User: Which surface of the target does this binder cover? The target is a serine/threonine-protein kinase from an uncultured Oscillibacter species, possibly just one domain of it.

Target sequence: MLRYSCPNLPEVLETAEQEGKVLVLEEFIQGDTLDFLLKAAPLSPKATREIIIQLCQALRVLHSFGAVHRDIKPENVILREREAVLIDFDAARLHKPAHENGTVVLGTTGFAAPEQYGLSQSGPQADIYSLGVLINVMLTGEHSSRKLADGRLGRVVQRCTQVNPEKRYRSVIHLMEAIRL

Starting 65-residue minibinder: MEWDDEEIELVEKVRRFLEPRGFGRPRFLRRVRDPDGNRTIFLWELDDGQLVLVKVFDRDDLERQ

In silico complex, binder last:
Amino acid sequence: MLRYSCPNLPEVLETAEQEGKVLVLEEFIQGDTLDFLLKAAPLSPKATREIIIQLCQALRVLHSFGAVHRDIKPENVILREREAVLIDFDAARLHKPAHENGTVVLGTTGFAAPEQYGLSQSGPQADIYSLGVLINVMLTGEHSSRKLADGRLGRVVQRCTQVNPEKRYRSVIHLMEAIRL
Amino acid sequence: MEWDDEEIELVEKVRRFLEPRGFGRPRFLRRVRDPDGNRTIFLWELDDGQLVLVKVFDRDDLERQ
Repeated sequence: MLRYSCPNLPEVLETAEQEGKVLVLEEFIQGDTLDFLLKAAPLSPKATREIIIQLCQALRVLHSFGAVHRDIKPENVILREREAVLIDFDAARLHKPAHENGTVVLGTTGFAAPEQYGLSQSGPQADIYSLGVLINVMLTGEHSSRKLADGRLGRVVQRCTQVNPEKRYRSVIHLMEAIRL
Repeated sequence: MEWDDEEIELVEKVRRFLEPRGFGRPRFLRRVRDPDGNRTIFLWELDDGQLVLVKVFDRDDLERQ
């Protein structure tokens, strides 16, 4: 069981095992999804960096326990006041139920790292790839293969999205360092 | 939003789990649909008005982590 305290992840309040099942009680995160906000407009570089740093902080916690998220996309990021919270299921659809039906097939395309389609191995670098795509979508509204963000953040996106995971940033800590400057 | 008998029984088991652990008189609100997942996720309201999710996993699925 994961035990952590991080404002960028839902709090786990209780866990139990009963009758061959595991129950996890966790905080329900209320707020707009990043997906909903991005439908209105791309974000500034400053807002993008602030959000991505917080997602890196969430992933640092998960990766430290050996967990890999594997489904980082705008629908799984909820913004509450000044915090970005990374979630790992369909809770974001609950506050916008009209969008429930289209996400399974088409909404995940382009964010998953290439090695995830092989299903043989997906390490923390898979999450870094997805963060790279996310940065680009936040800045431009598009996947980097169609329109790469300008400047230094565009170079960060290119490194995050290298096909070979070993050429990406080694960790979300290294990615945070690259985007803070 | 169609419920079956197994789902209703699971909701009652979750209620019986929550009550003695200090969560007061929790109120079940709804199931969260997971279109292709094997997880069952329920939205609940606790006595103090806090909203929580109860996620139910099969033990075998967790051992694959």

Model: It covers an exposed strand edge, roughly target V22 to F28. The binder's third strand pairs with that edge through backbone hydrogen bonds, while its first helix lies over target A16, L23 and L25. All structures and outcomes here are computed, with no experiment to confirm them.

User: Each step changes the binder and is compared with the working design, the best so far. True or false: with L53M, it binds less well than the start.

Model: False; it is predicted to bind about as well, so the change is not kept. Although the pose shifts, methionine in the third strand retains leucine's backbone hydrogen bond to target E26 and its packing against target F28. Either greasy side chain seems to serve.

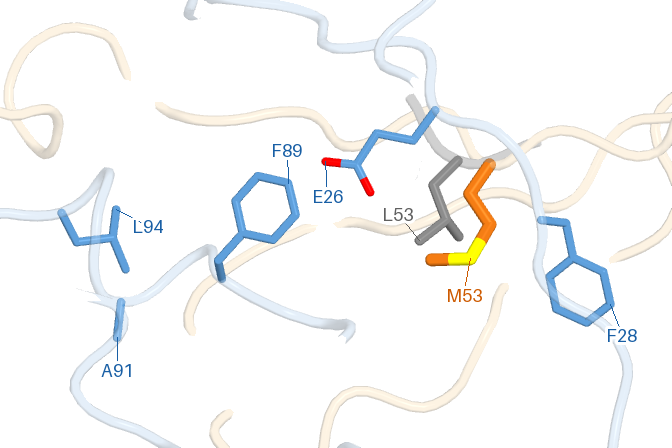
L53M near target E26, F28 and L94, with the old side chain gray, the new one orange and target residues blue. Dashes in these pictures mark polar contacts in a single prediction; the discussion ignores those that don't recur across predictions.

User: Does K55F/L62V lose or gain affinity?

Model: Neither, by prediction, and the working design stays. In the third strand, phenylalanine gives up lysine's salt bridge to target E26 but keeps the packing there and the backbone bond to target V24. In the second helix, position 62 trades target V22 for A92 and K96. New packing may offset the lost charge pair.

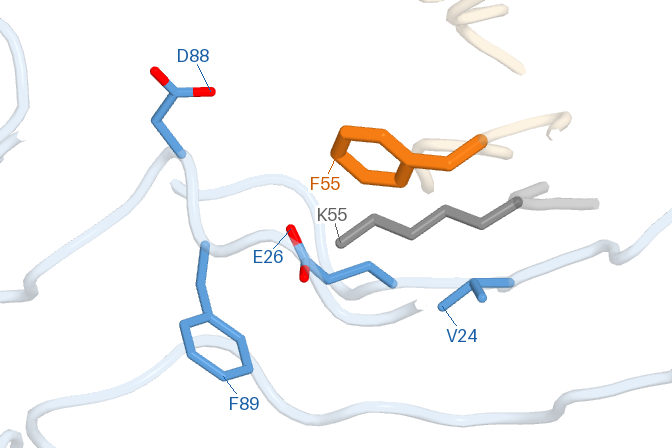
K55F beside target V24, E26, D88 and F89.

User: Is V54K/K55R going to bind worse?

Model: Yes, far worse in the prediction, so it is dropped. Binder V54 only grazes target L23, V24 and L25, while K55 bonds to V24 and E26. With both changed, no reliable binding arrangement emerges. A long, charged lysine beside that hydrophobic stretch could disrupt the strand pairing, though this step cannot separate the changes.

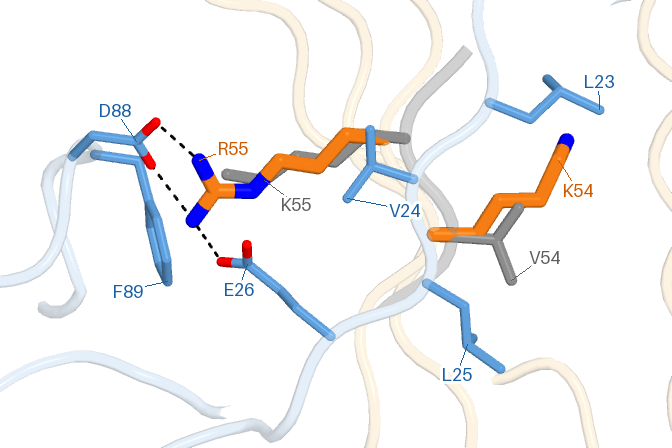
V54K/K55R with target L23, V24, L25 and E26.

User: Classify F17R/V56T as affinity-enhancing, affinity-reducing or neutral.

Model: Affinity-reducing, as modelled, and it is set aside. F17, in the first helix, rests on target A16 and L23, whereas arginine only brushes E14 and A16. Threonine in the third strand loses valine's packing on target K21. Both changes put polar groups where hydrophobic ones made contact, which plausibly loosens the fit.

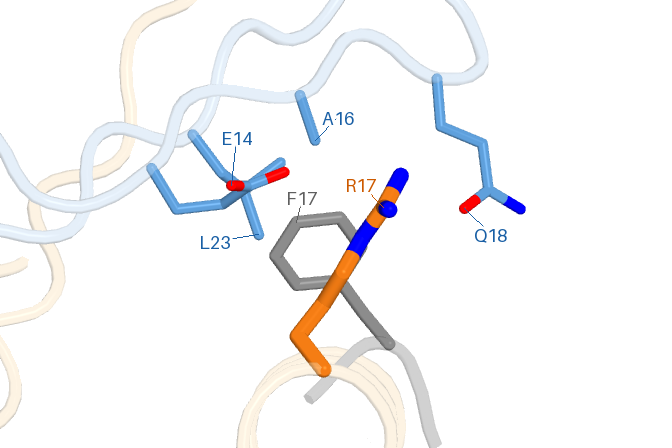
F17R near target E14, A16, Q18 and L23.

User: True or false: F17R/L51I binds less well than the working design.

Model: True, predicted binding is weaker, so neither change stays. Arginine reaches target A16 but again misses L23. Isoleucine in the third strand keeps leucine's backbone bond and packing with target F28 but loses Q30. Suspicion falls on F17R, common to both losses, although it is never tested alone.

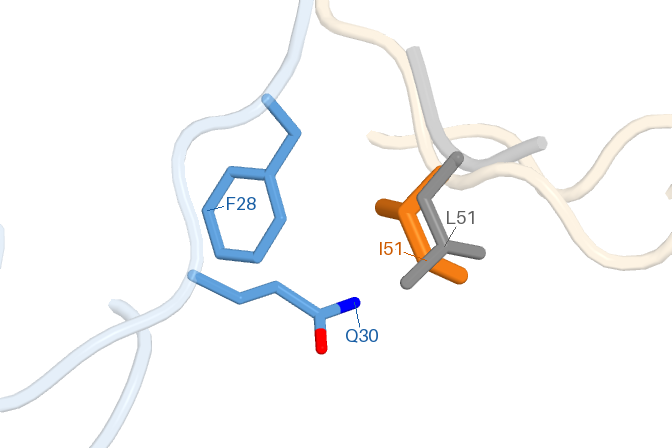
L51I beside target F28 and Q30.

User: Does affinity rise or fall with F23L/D58E?

Model: Computed affinity holds about level, and the pair is not adopted. Both positions lie in loops. Leucine loses phenylalanine's contacts with target E14 and L25, suggesting that these matter little. Glutamate preserves aspartate's negative charge and its salt bridge to target K21.

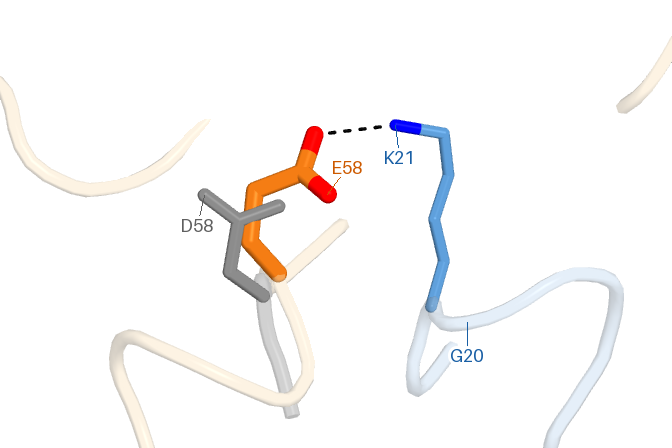
D58E near target G20 and K21, with the old binder laid onto the new pose.

User: Will L18A/K55R bind worse?

Model: Yes, it is expected to, and it is discarded. L18, in the first helix, leans on target L25, which the shorter alanine cannot steadily reach. Arginine retains lysine's contacts and adds a salt bridge to target D90. The lost hydrophobic packing may be the cost, but arginine could contribute too.

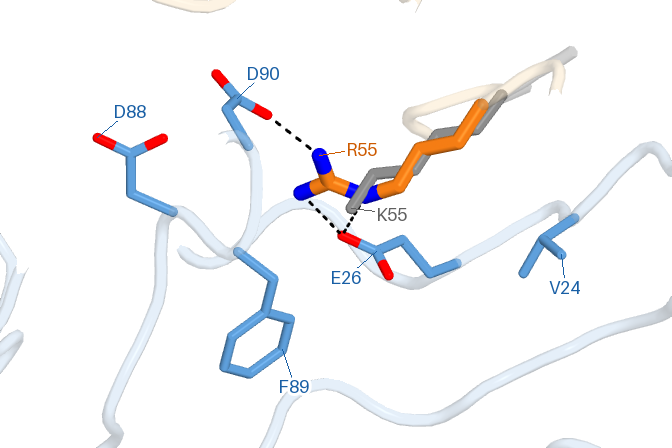
K55R with target V24, E26, D88 and D90.

User: How would you classify K13M/F57H?

Model: As affinity-enhancing in the prediction, so it becomes the working design. In the first helix, methionine replaces lysine's salt bridge to target E19 with packing against Q18, E19 and K21, and binder R16 takes over the bridge. Histidine in the third strand keeps the backbone bond to target V22 but loses phenylalanine's packing on V22 and V24. Binder F17 also gains target L25, and binder V32 gains target F89. A snugger helix may explain the gain, but the credit belongs to the pair.

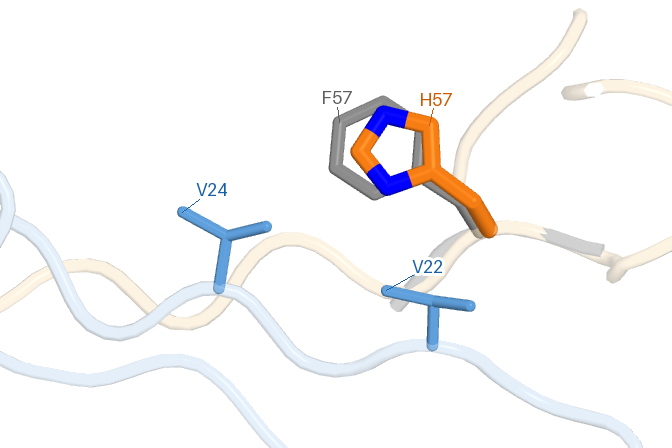
F57H beside target V22 and V24.

User: True or false: adding R21D weakens binding.

Model: False; modelled binding is about the same, and arginine stays. This first-helix residue packs against target E14 and forms a salt bridge with it, while aspartate sets like charges side by side. That the reversal makes so little difference suggests the bridge is dispensable.

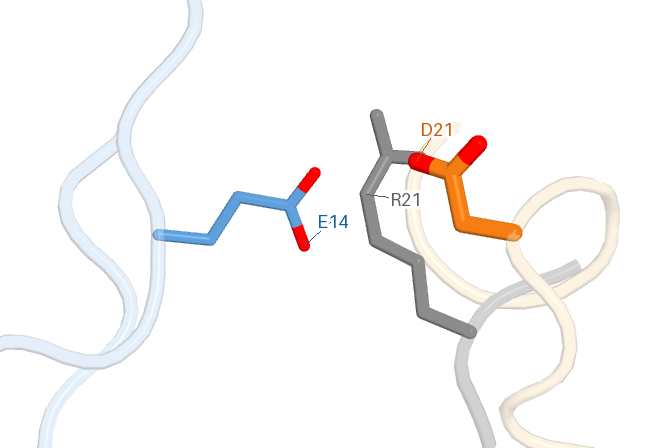
R21D next to target E14.

User: Does R33Q gain or lose affinity?

Model: Neither is predicted, so it is not retained. Arginine in the first strand sits near the equally positive target R93, and glutamine has no lasting target contact. Any relief may be cancelled as binder D36 approaches the acidic target D71 and D88, and binder V32 loses its packing.

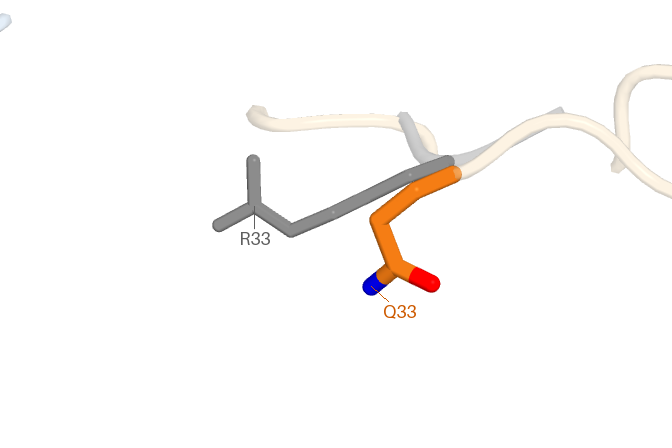
R33Q with the old binder laid onto the new pose and no target residue close enough to draw.

User: Is F17H going to bind worse?

Model: No, about equally by computation, and phenylalanine remains. Histidine gives up target A16 and L25 but keeps L23, packs against Q18 and hydrogen-bonds to E14. Unlike arginine, it offers a flat ring that still covers L23, which may be what this helix position needs.

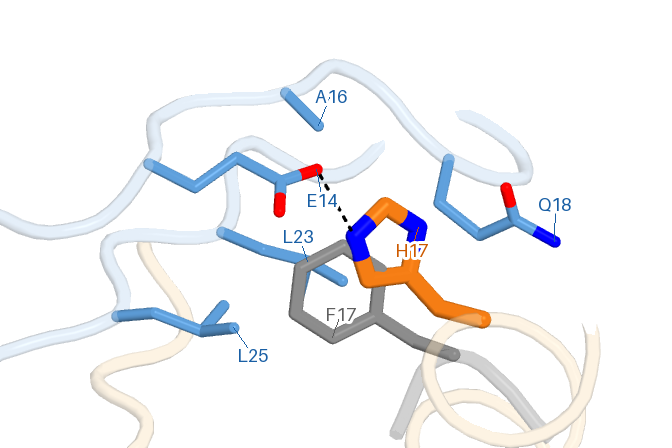
F17H among target E14, A16, Q18, L23 and L25.

User: Is L43Y enhancing, reducing or neutral?

Model: It reduces predicted affinity and is rejected. Leucine in the second strand packs against target F28. Tyrosine does too, but binder L53 loses its own contact with that ring, so the bulkier side chain probably crowds a shared spot.

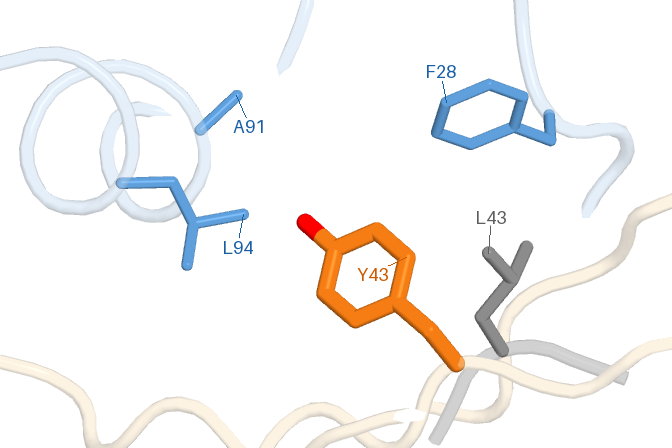
L43Y near target F28, A91 and L94.

User: True or false: with D34T, the binder no longer binds as well.

Model: False; it is predicted to bind better, and D34T joins K13M/F57H in the working design. Neither aspartate nor threonine at this first-strand position touches the target steadily, so direct contacts do not explain the gain. Elsewhere, binder R39 switches its salt bridge from target D88 to D90, binder R21 shifts its packing to target L25, and binder F28 replaces V32 against target L94. The effect is presumably indirect.

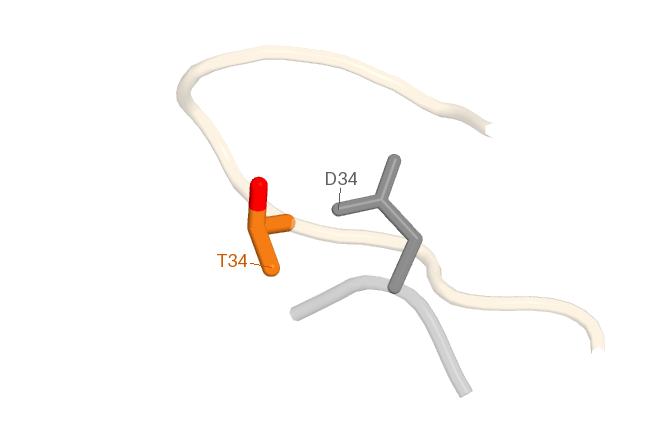
D34T with the old binder laid onto the new pose and no target residue within drawing range.

User: Does V32E lose or gain affinity?

Model: It loses predicted affinity, so valine stays. Valine in the first strand packs against target F89. Glutamate instead forms a salt bridge with target R93 and touches L94, while binder L18 and R21 slip off target L25. The charge pair apparently cannot repay the lost hydrophobic fit.

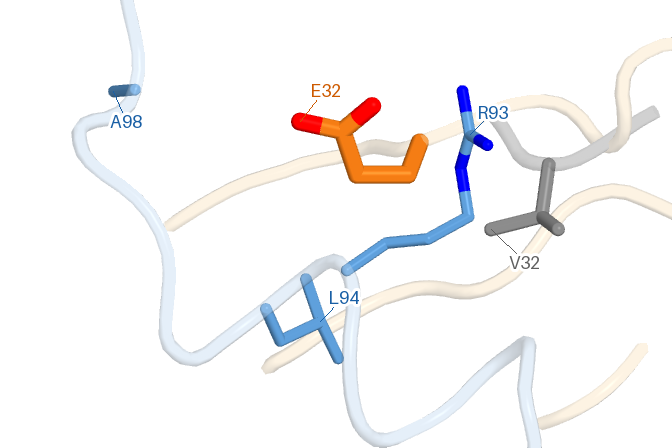
V32E near target R93, L94 and A98.

User: Will F23H bind worse?

Model: Yes, worse as modelled, and it is left out. By now this loop position has no stable target contact with either side chain, so the cause is unclear. Binder F28 and L53 both lose target L94. Since leucine was tolerated here, the loop may need a hydrophobic residue to hold its shape.

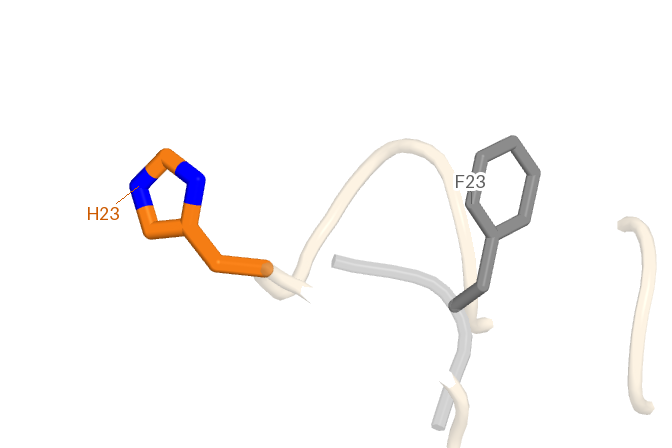
F23H with the old binder laid onto the new pose and no target residue near enough to show.

User: Classify R21I/V32R.

Model: Predicted to be affinity-reducing, so it is not carried forward. Isoleucine packs against target E14 but loses arginine's salt bridge and its contact with target L25. Arginine at 32 leaves target F89 and bridges to D90, close to the positive R93. The changes are not separated, but both charges tried at 32 accompany a loss, hinting that a small hydrophobic residue suits it.

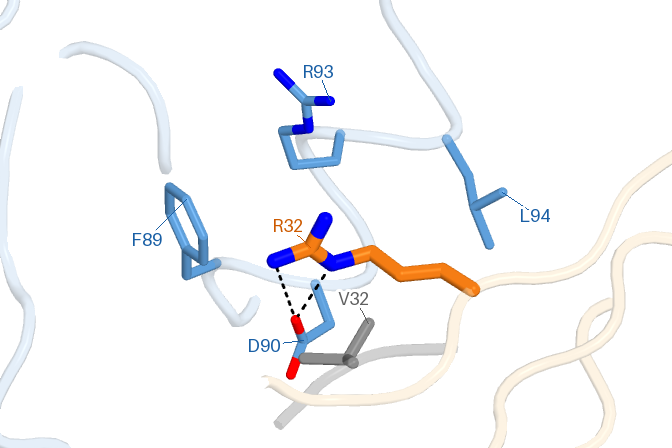
V32R with target F89, D90, R93 and L94.

User: True or false: F42L/L51Y binds less well than the working design.

Model: True, according to the prediction, and it is dropped. F42, in the second strand, only skims target L94, and leucine makes no consistent contact. Tyrosine at 51 still packs against target F28, while binder V56 loses target L23. These small differences do not clearly explain the loss or show which change causes it.

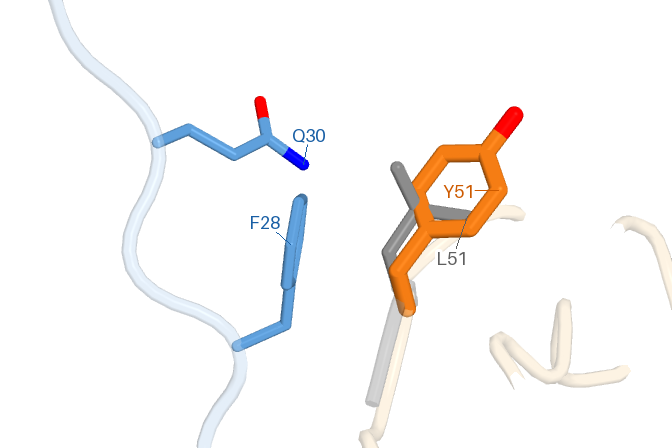
L51Y beside target F28 and Q30.

User: Which design is best overall, and what does this target want from a binder?

Model: The best is K13M/D34T/F57H, predicted to bind far better than the start, with a confidently modelled interface.

Its sequence: MEWDDEEIELVEMVRRFLEPRGFGRPRFLRRVRTPDGNRTIFLWELDDGQLVLVKVHDRDDLERQ

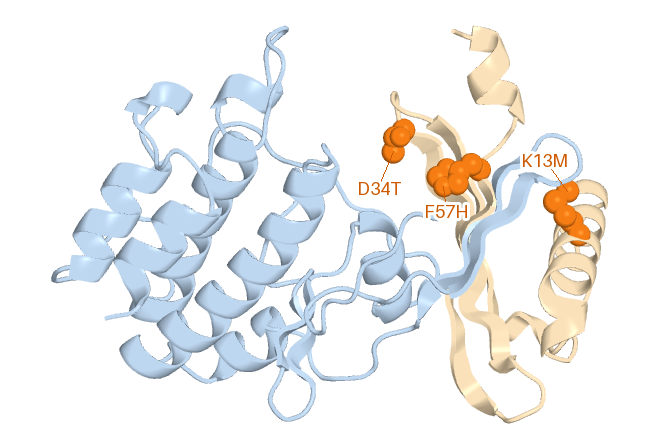
The final complex, with the target pale blue, the binder pale orange and side chains that differ from the start as orange spheres.

The predictions favor a paired strand with hydrophobic packing on both sides. Binder L53, K55 and H57 make backbone hydrogen bonds to target E26, V24 and V22. On one side, binder M13, F17, L18, V52 and V56 cover target L23 and L25, with either phenylalanine or histidine workable at 17. On the other, leucines at binder 43 and 51 meet target F28, binder V32 meets F89, and binder F28, I41 and L53 meet L94. Methionine also serves at 53, and threonine is preferred to aspartate at 34.

Salt bridges add to this, linking binder R16 to target E19, binder D58 to target K21, and binder R39 and K55 to target D90. Yet those from binder 21 and 55 can be lost at little predicted cost, and new ones at 32 bring no net gain.

The predictions argue against tyrosine at binder 43, histidine at 23 and charge at 32. On the weaker evidence of paired changes, they also disfavor arginine at 17, alanine at 18, isoleucine or tyrosine at 51 and, above all, V54K/K55R in the middle of the pairing strand.